User: How can a small helical binder cover a surface where greasy side chains lie among charged and polar ones? The target is a MarR family transcriptional regulator for hemolysin from Fournierella massiliensis.

Target sequence: MELVNGLRVITRFYDTQRRAVCRRLGISQMEFDILVFLHNNPGRDTARDIVALRGLPKSNVSQAVEVLMGKGMLARRQDAEDRRRVHLSLTEEADRLMPELLAAQQTFWEQAFRDFSAEDAACFAALYGRIVNNLAGKGENRNE

Starting 69-residue minibinder: SEDERRNRRIERALERMAFAYRSRDPFGFFEQARRAAEDLAAGPPEAVRPEDVVALYHLLVLHVERAVQ

This is the structural model for those sequences.
């Protein structure tokens, strides 16, 4: 399957970028994912949110949260109205690392779309839009 | 059934792709795209829902458009 093989190449590439940053900063890839998730999704700041919305294994998330707290990169805060709800927040230590974490995501974009033009993207989108348009059931007599 | 469970996995992966797109998280986005594509490829052709294939490609196109802007 060409689509599956292509996506495996893409995911292997970004795994390499993430792994390099993680080695340099002394964090795991799970810790990387949690930190970036919390940065990018204010208002989604519980372990349950991370498990559900990022699709990460619950036990691995719980374990990584404890490690990040021990490293001083996360802090816990009880909800003001529901004491059983615990919110996670990034500390100043996490904020100092964040530019390098986000740069790994930016490297993906720069490499994947090297030499792409706006015309290339428009062509890609137009061909895909043609498929959608054909299936939208215009219902008229265009397919005789 | 296996087809129904597989289709629910595909739906969840597509939802997570859409969330990752809105969150500007390419790592999460492409990880979920791979999972959806693998599940689509693993089932019999008659169990494949065409709207899931269209949604997968549409989300991929959205990422391409964003990347070149």
């Amino acid at each position: 399957m060409e689509l599956v093989n292509g996506l495996r190449v893409i995911t292997r590439f970004y795994d390499t970028q993430r792994r390099a940053v993680c080695r340099r900063l002394g964090i795991s890839q799970m810790e990387f994912d949690i930190l970036v998730f919390l940065h990018n999704n204010p208002g989604r700041d519980t372990a349950r949110d991370i498990v559900a919305l990022r699709g990460l294994p619950k036990s691995n998330v719980s374990q990584a949260v404890e490690v990040l707290m021990g490293k001083g990169m996360l802090a816990r805060r009880q909800d003001a109205e529901d004491r059983r709800r615990v919110h996670l927040s990034l500390t100043e230590e996490a904020d100092r690392l964040m530019p390098e974490l986000l740069a790994a995501q930016q490297t993906f974009w720069e490499q994947a779309f090297r030499d792409f033009s706006a015309e290339d993207a428009a062509c890609f989108a137009a061909l895909y839009g043609r498929i959608v348009n054909n299936l939208a059931g215009k219902g008229e007599n265009r397919n005789e | 059934s296996e087809d129904e469970r597989r289709n629910r996995r595909i739906e969840r992966a597509l939802e997570r792709m859409a969330f990752a797109y809105r969150s500007r998280d390419p790592f999460g986005f492409f990880e979920q795209a791979r999972r959806a594509a693998e599940d689509l490829a693993a089932g019999p052709p008659e169990a494949v829902r065409p709207e899931d294939v269209v949604a997968l490609y549409h989300l991929l196109v959205l990422h391409v458009e964003r990347a070149v802007q």

Model: It has to bury the hydrophobic patches without stranding polar groups. All structures and binding outcomes here are computed, with no measured affinities behind them. Replaced residues always belong to the binder and their contact partners to the target. The baseline is the best design so far.

User: What happens with glutamate 65 to histidine and valine 68 to isoleucine?

Model: In helix 3, Glu65 touches Ala125, and Val68 touches Phe116 and Ala121. Predicted binding is about unchanged. His65 adds Tyr128, and Ile68 meets Phe113, Ala121, Phe124 and Ala125, but hydrogen bonds to Tyr14 and Tyr128 disappear elsewhere, perhaps offsetting this.

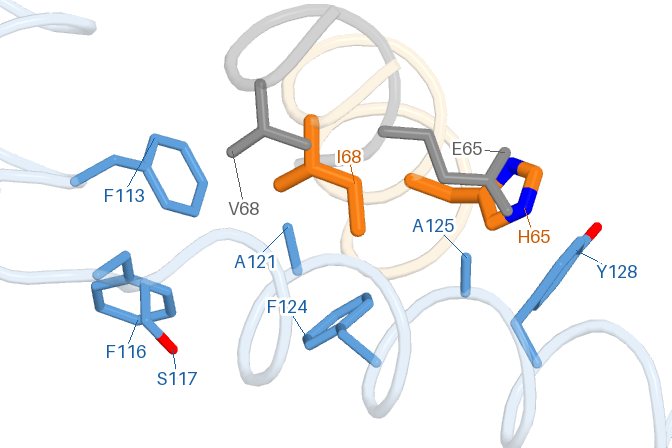
Valine 68 to isoleucine and glutamate 65 to histidine near Phe113, Ala125 and Tyr128, with old side chains gray, new ones orange and target residues blue. Dashes in these pictures mark polar contacts in a single prediction; a bond that most other predictions lack is treated as absent in the text.

User: Phenylalanine 27 to tyrosine, arginine 34 to aspartate and histidine 63 to lysine?

Model: In helix 2, Phe27 nestles among Tyr14, Arg18, Phe32, Ala104 and Gln105, while Arg34 meets Arg8 and Thr11. His63, in helix 3, rests on Trp109. This candidate ranks far worse. Its placement is unreliable, so the cause is unclear.

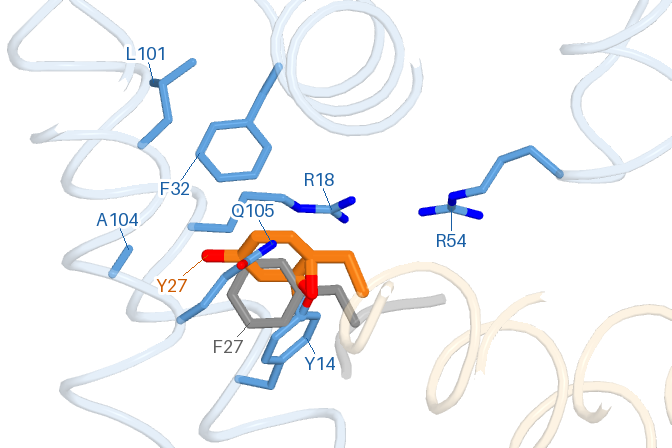
Phenylalanine 27 to tyrosine near Tyr14, Arg18 and Phe32.

User: Serine 23 to aspartate, phenylalanine 30 to tyrosine and alanine 41 to methionine?

Model: Ser23 hydrogen-bonds to Asn41, Phe30 contacts Leu7, Ile10, Tyr14 and Phe108, and Ala41 grazes Val4. Predicted binding is much weaker, with no dependable arrangement. Burying a hydroxyl in that greasy patch may be one cost.

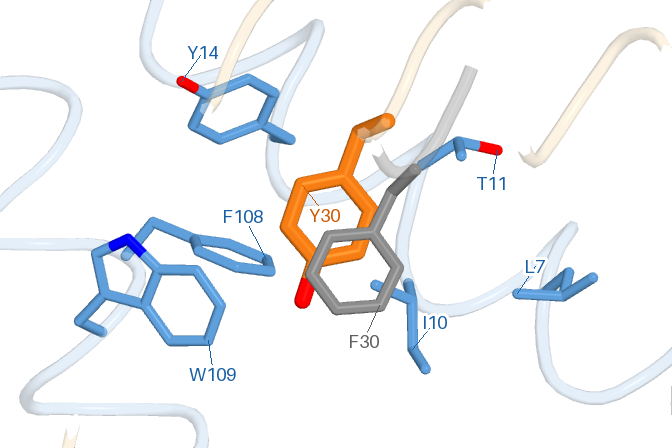
Phenylalanine 30 to tyrosine near Leu7, Ile10 and Phe108.

User: Serine 23 to arginine with valine 68 to phenylalanine?

Model: Ser23 bonds to Asn41, and Val68 lies against Phe116 and Ala121. This is a poorer predicted binder, of uncertain orientation. Either larger side chain might crowd its neighbors.

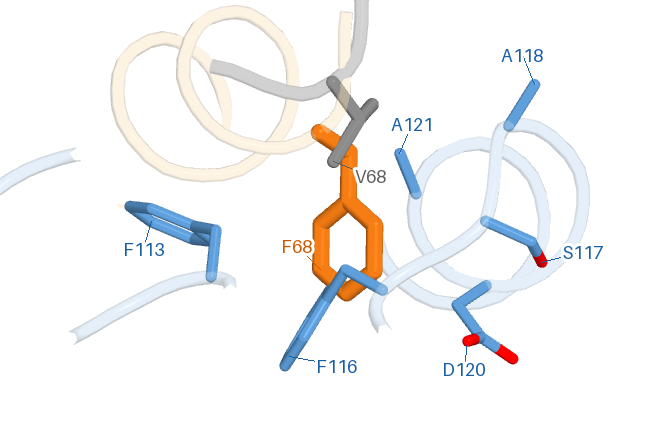
Valine 68 to phenylalanine near Phe116 and Ala121, with the variant laid onto the earlier design's pose.

User: Glutamine 32 to valine, arginine 34 to aspartate and glutamate 38 to aspartate?

Model: Gln32 brushes Arg54 and Gly55, Arg34 meets Arg8 and Thr11, and Glu38 forms a salt bridge with Arg8. The candidate ranks worse and has no clear position. Aspartates reach less far and favor helices less, which may contribute.

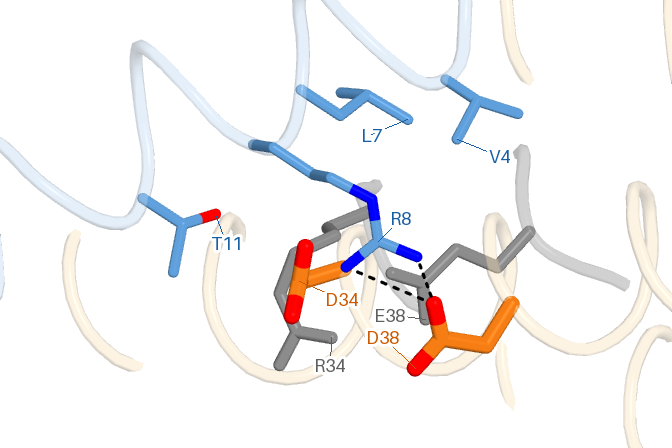
Arginine 34 to aspartate and glutamate 38 to aspartate near Arg8 and Thr11.

User: Arginine 16 to serine, tyrosine 57 to aspartate and histidine 58 to valine?

Model: Arg16, in helix 1, hydrogen-bonds to the Ala52 backbone. Tyr57 touches Leu3 and Tyr128, and His58 also meets Tyr128. This is expected to be a weaker binder. Its contacts are unresolved, though all three replacements shorten interface side chains.

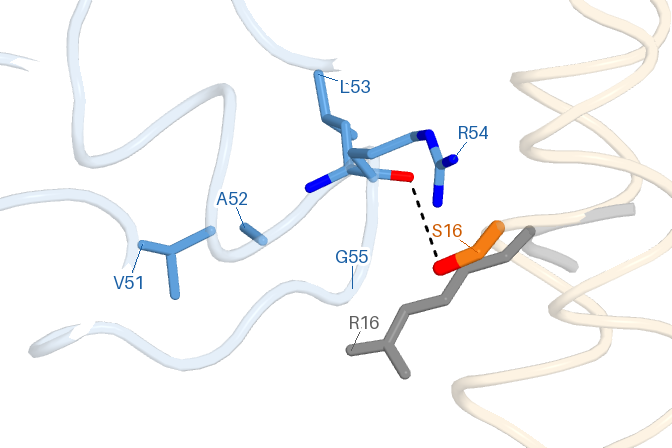
Arginine 16 to serine near Ala52 and Gly55.

User: Phenylalanine 27 to alanine with valine 64 to methionine?

Model: Phe27 occupies the pocket by Tyr14, and Val64 sits among Phe113, Ala121 and Phe124. Predicted binding is weaker, and the fit is uncertain. Alanine may leave a gap, or methionine may need too much room.

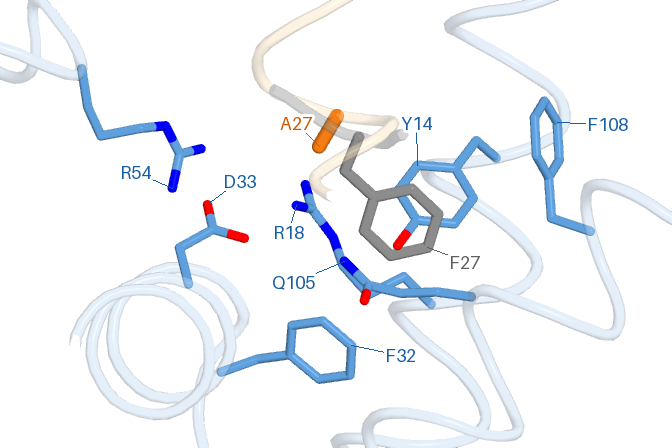
Phenylalanine 27 to alanine near Tyr14 and Phe32.

User: Arginine 35 to phenylalanine with alanine 67 to methionine?

Model: Arg35 skims Gly55, and Ala67 touches Trp109 and Phe113. The candidate ranks about level. Phe35 finds no lasting partner and Met67 keeps the same aromatic neighbors, so the extra hydrophobic surface apparently adds little.

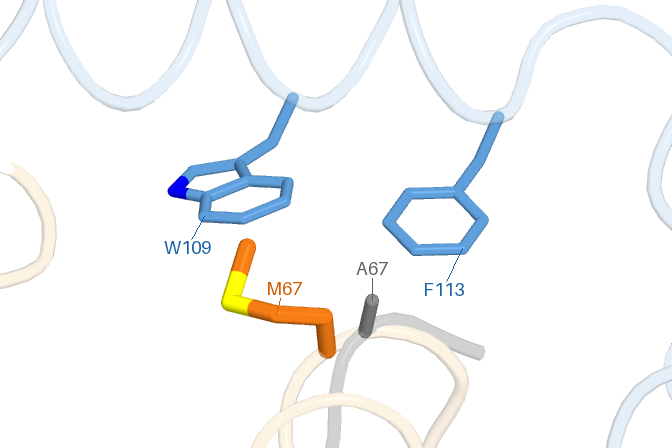
Alanine 67 to methionine beside Trp109 and Phe113.

User: Phenylalanine 27 to proline with histidine 63 to phenylalanine?

Model: Phe27 lies against Tyr14 and Phe32, and His63 against Trp109. The result is a poorer predicted binder with no settled placement. Proline lacks a backbone hydrogen-bond donor and might alter the start of helix 2.

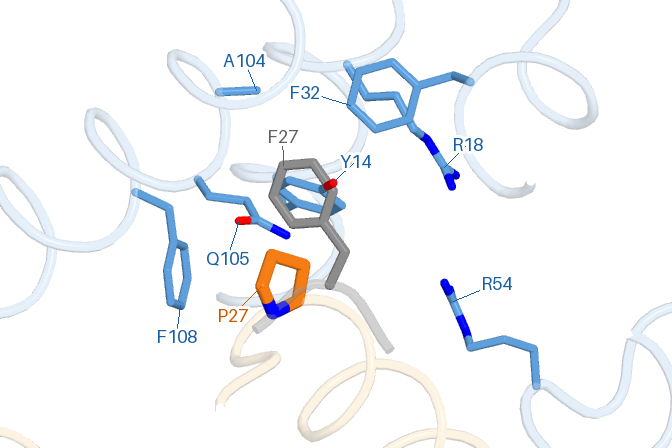
Phenylalanine 27 to proline near Tyr14, Arg18 and Phe32.

User: Glutamate 38 to phenylalanine with alanine 67 to threonine?

Model: Glu38 pairs with Arg8, while Ala67 faces Trp109 and Phe113. This ranks far worse, without a trustworthy complex. Removing the salt bridge's negative charge or putting a hydroxyl against aromatic rings could each be costly.

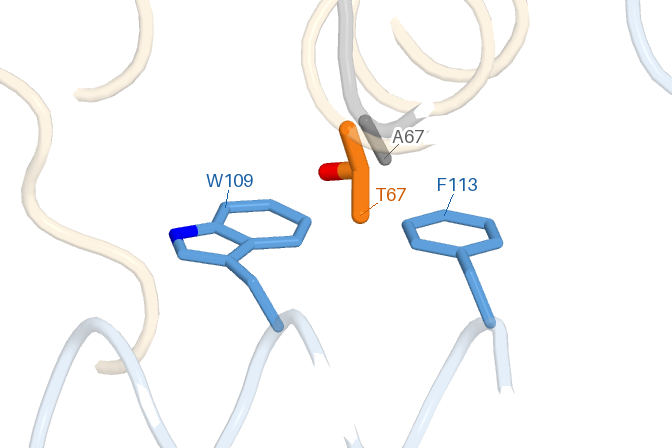
Alanine 67 to threonine beside Trp109 and Phe113.

User: Phenylalanine 19 to valine, glutamate 31 to serine and tyrosine 57 to phenylalanine?

Model: Phe19 covers Phe37, Asn41 and Leu53, Glu31 forms a salt bridge with Arg54, and Tyr57 meets Leu3 and Tyr128. A much weaker binder is expected. The geometry is uncertain, but giving up a ring and a charge together could explain it.

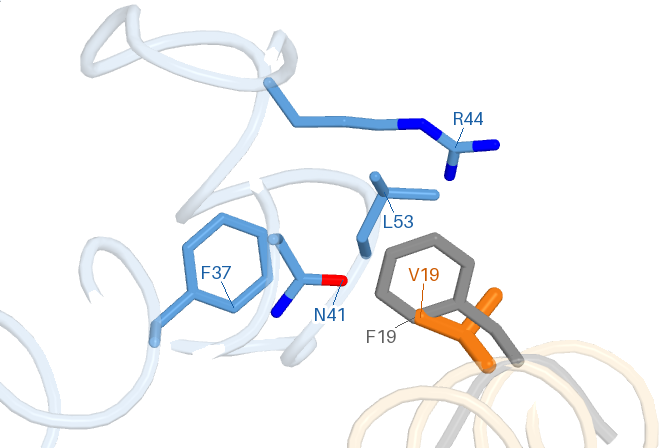
Phenylalanine 19 to valine near Phe37, Asn41 and Leu53.

User: Phenylalanine 27 to isoleucine, tyrosine 57 to phenylalanine and arginine 66 to glutamine?

Model: Phe27 sits by Tyr14, Tyr57 by Leu3 and Tyr128, and Arg66 has no consistent partner. The candidate ranks worse. It cannot be placed reliably, so contacts offer no explanation.

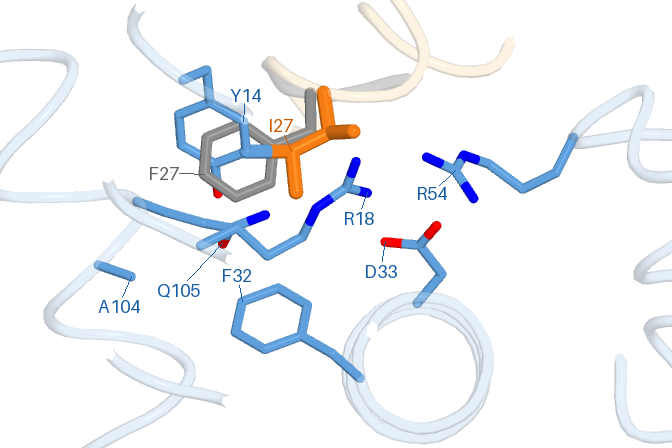
Phenylalanine 27 to isoleucine near Tyr14, Phe32 and Asp33.

User: Glycine 28 to asparagine with leucine 56 to isoleucine?

Model: Gly28, in helix 2, only grazes Arg54, as Leu56, in helix 3, does Leu3. Predicted binding is stronger, and both replacements enter the baseline. Asn28 hydrogen-bonds to the Leu53 backbone and leans on Arg54, while Ile56 settles against Leu3. These gains seem to outweigh losses that include binder Asp25's salt bridge with Arg54.

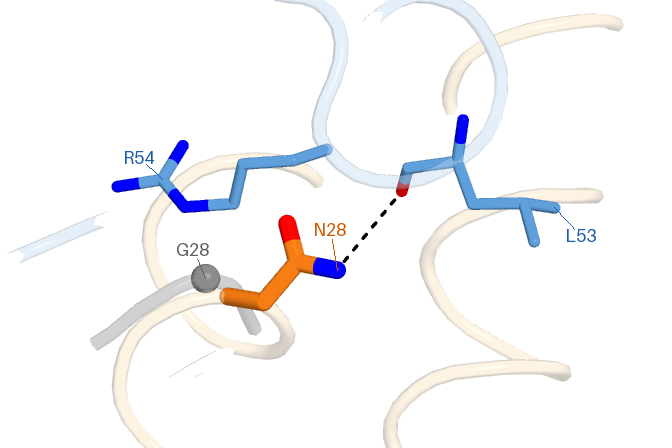
Glycine 28 to asparagine beside Leu53 and Arg54.

User: Phenylalanine 27 to leucine with glutamine 32 to histidine?

Model: In this baseline, Phe27 rests on Tyr14, and Gln32 hydrogen-bonds to the Arg54 backbone. This is a far poorer predicted binder, with no credible placement. Histidine may be unable to reproduce that bond, though leucine could also be responsible.

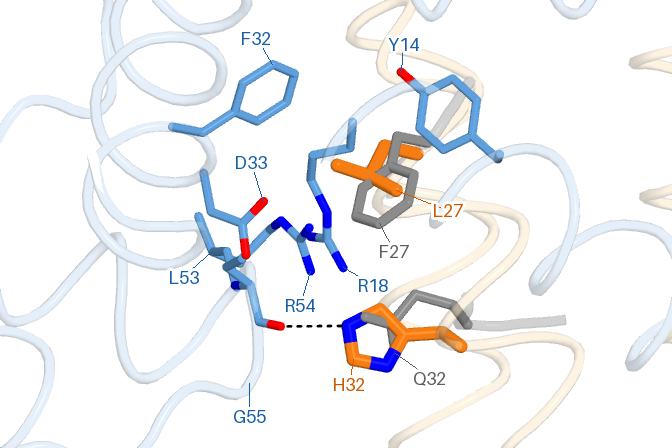
Phenylalanine 27 to leucine and glutamine 32 to histidine near Tyr14 and Arg54.

User: Phenylalanine 27 to asparagine, phenylalanine 30 to leucine and histidine 63 to phenylalanine?

Model: Phe27 touches Tyr14, Phe30 touches Ile10 and Phe108, and His63 touches Trp109. The candidate ranks far better, and all three join the baseline. Asn27 hydrogen-bonds to Tyr14 and Asp33 while contacting Phe32 and Val36. Leu30 meets Tyr14 and Phe108, Phe63 stays on Trp109, and binder Glu31 gains a salt bridge with Arg18. A small amide plausibly satisfies polar groups that phenylalanine cannot, but no replacement earns the credit alone.

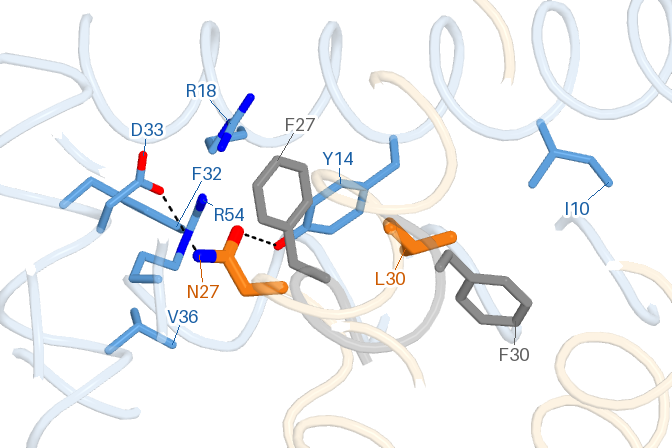
Phenylalanine 27 to asparagine and phenylalanine 30 to leucine near Tyr14, Phe32 and Asp33.

User: Asparagine 28 to glycine with valine 64 to alanine?

Model: Asn28 bonds to the Leu53 backbone, and Val64 contacts Phe113 and Phe124. Predicted binding is much weaker. Gly28 loses that bond, Ala64 offers the same rings less surface, and binder Glu38's salt bridge with Arg8 disappears. Each loss may contribute.

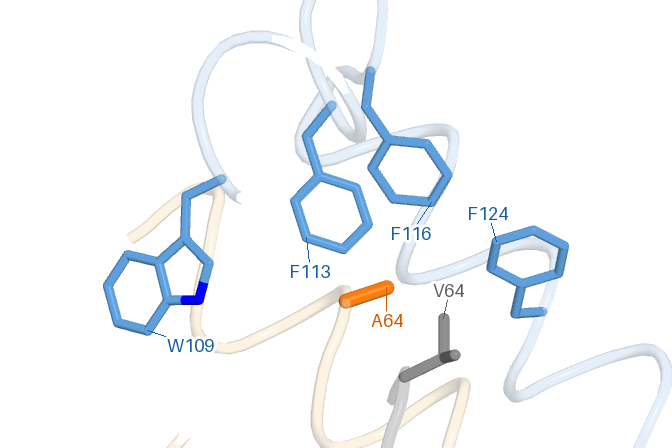
Valine 64 to alanine near Phe113 and Phe124.

User: Asparagine 27 to tryptophan, glutamate 65 to phenylalanine and valine 68 to leucine?

Model: Asn27 bonds to Tyr14 and Asp33, Glu65 touches Ala125, and Val68 touches Phe113 and Ala121. This is expected to be a far weaker binder. Trp27 contacts Tyr14, Val36, Ala104 and Gln105 without those hydrogen bonds, and the Arg18 salt bridge goes. Phe65 and Leu68 both reach Phe124, but added hydrophobic contact apparently cannot compensate.

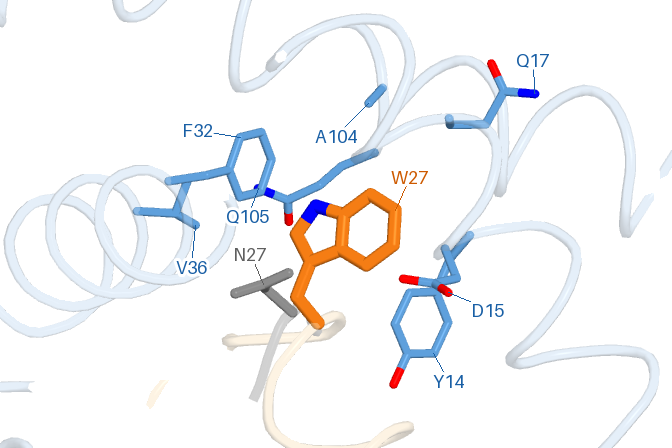
Asparagine 27 to tryptophan near Tyr14, Val36 and Gln105.

User: Which design is best overall, and what does this target want?

Model: The best carries Asn27, Asn28, Leu30, Ile56 and Phe63. It ranks far better than the start, and its interface is confidently predicted.

Its sequence: SEDERRNRRIERALERMAFAYRSRDPNNFLEQARRAAEDLAAGPPEAVRPEDVVAIYHLLVLFVERAVQ

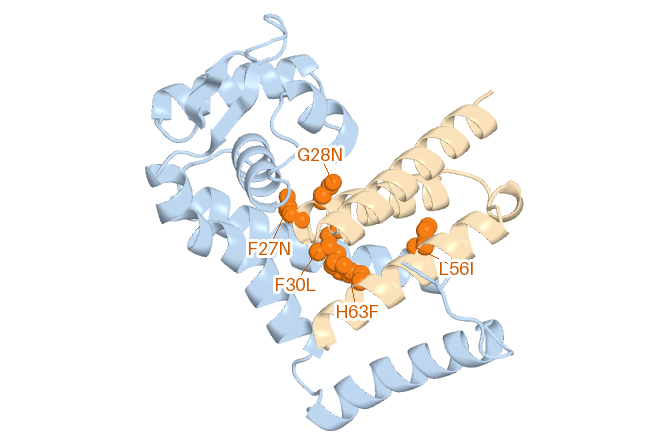
The final complex, with the target pale blue, the binder pale orange and side chains that differ from the start as orange spheres.

The predictions favor small amides at binder positions 27 and 28, bonding to target Tyr14, Asp33 and the Leu53 backbone. Nearby, binder Gln32 bonds to the target's Arg54 backbone, and glutamates at 31 and 38 pair with its Arg18 and Arg8.

Around this polar center they favor hydrophobic side chains: binder Phe19 on target Leu53, Leu30 on Tyr14 and Phe108, Ile56 on Leu3 and Leu7, Phe63 on Trp109, and Val64 on Phe113 and Phe124.

Replacements always come in groups here, so single-position preferences remain inferences. With that caveat, the predictions argue against bulky side chains in place of binder Asn27, removing those glutamates, shrinking the side chains at 19, 28 or 64, and adding hydroxyls at 30 or 67.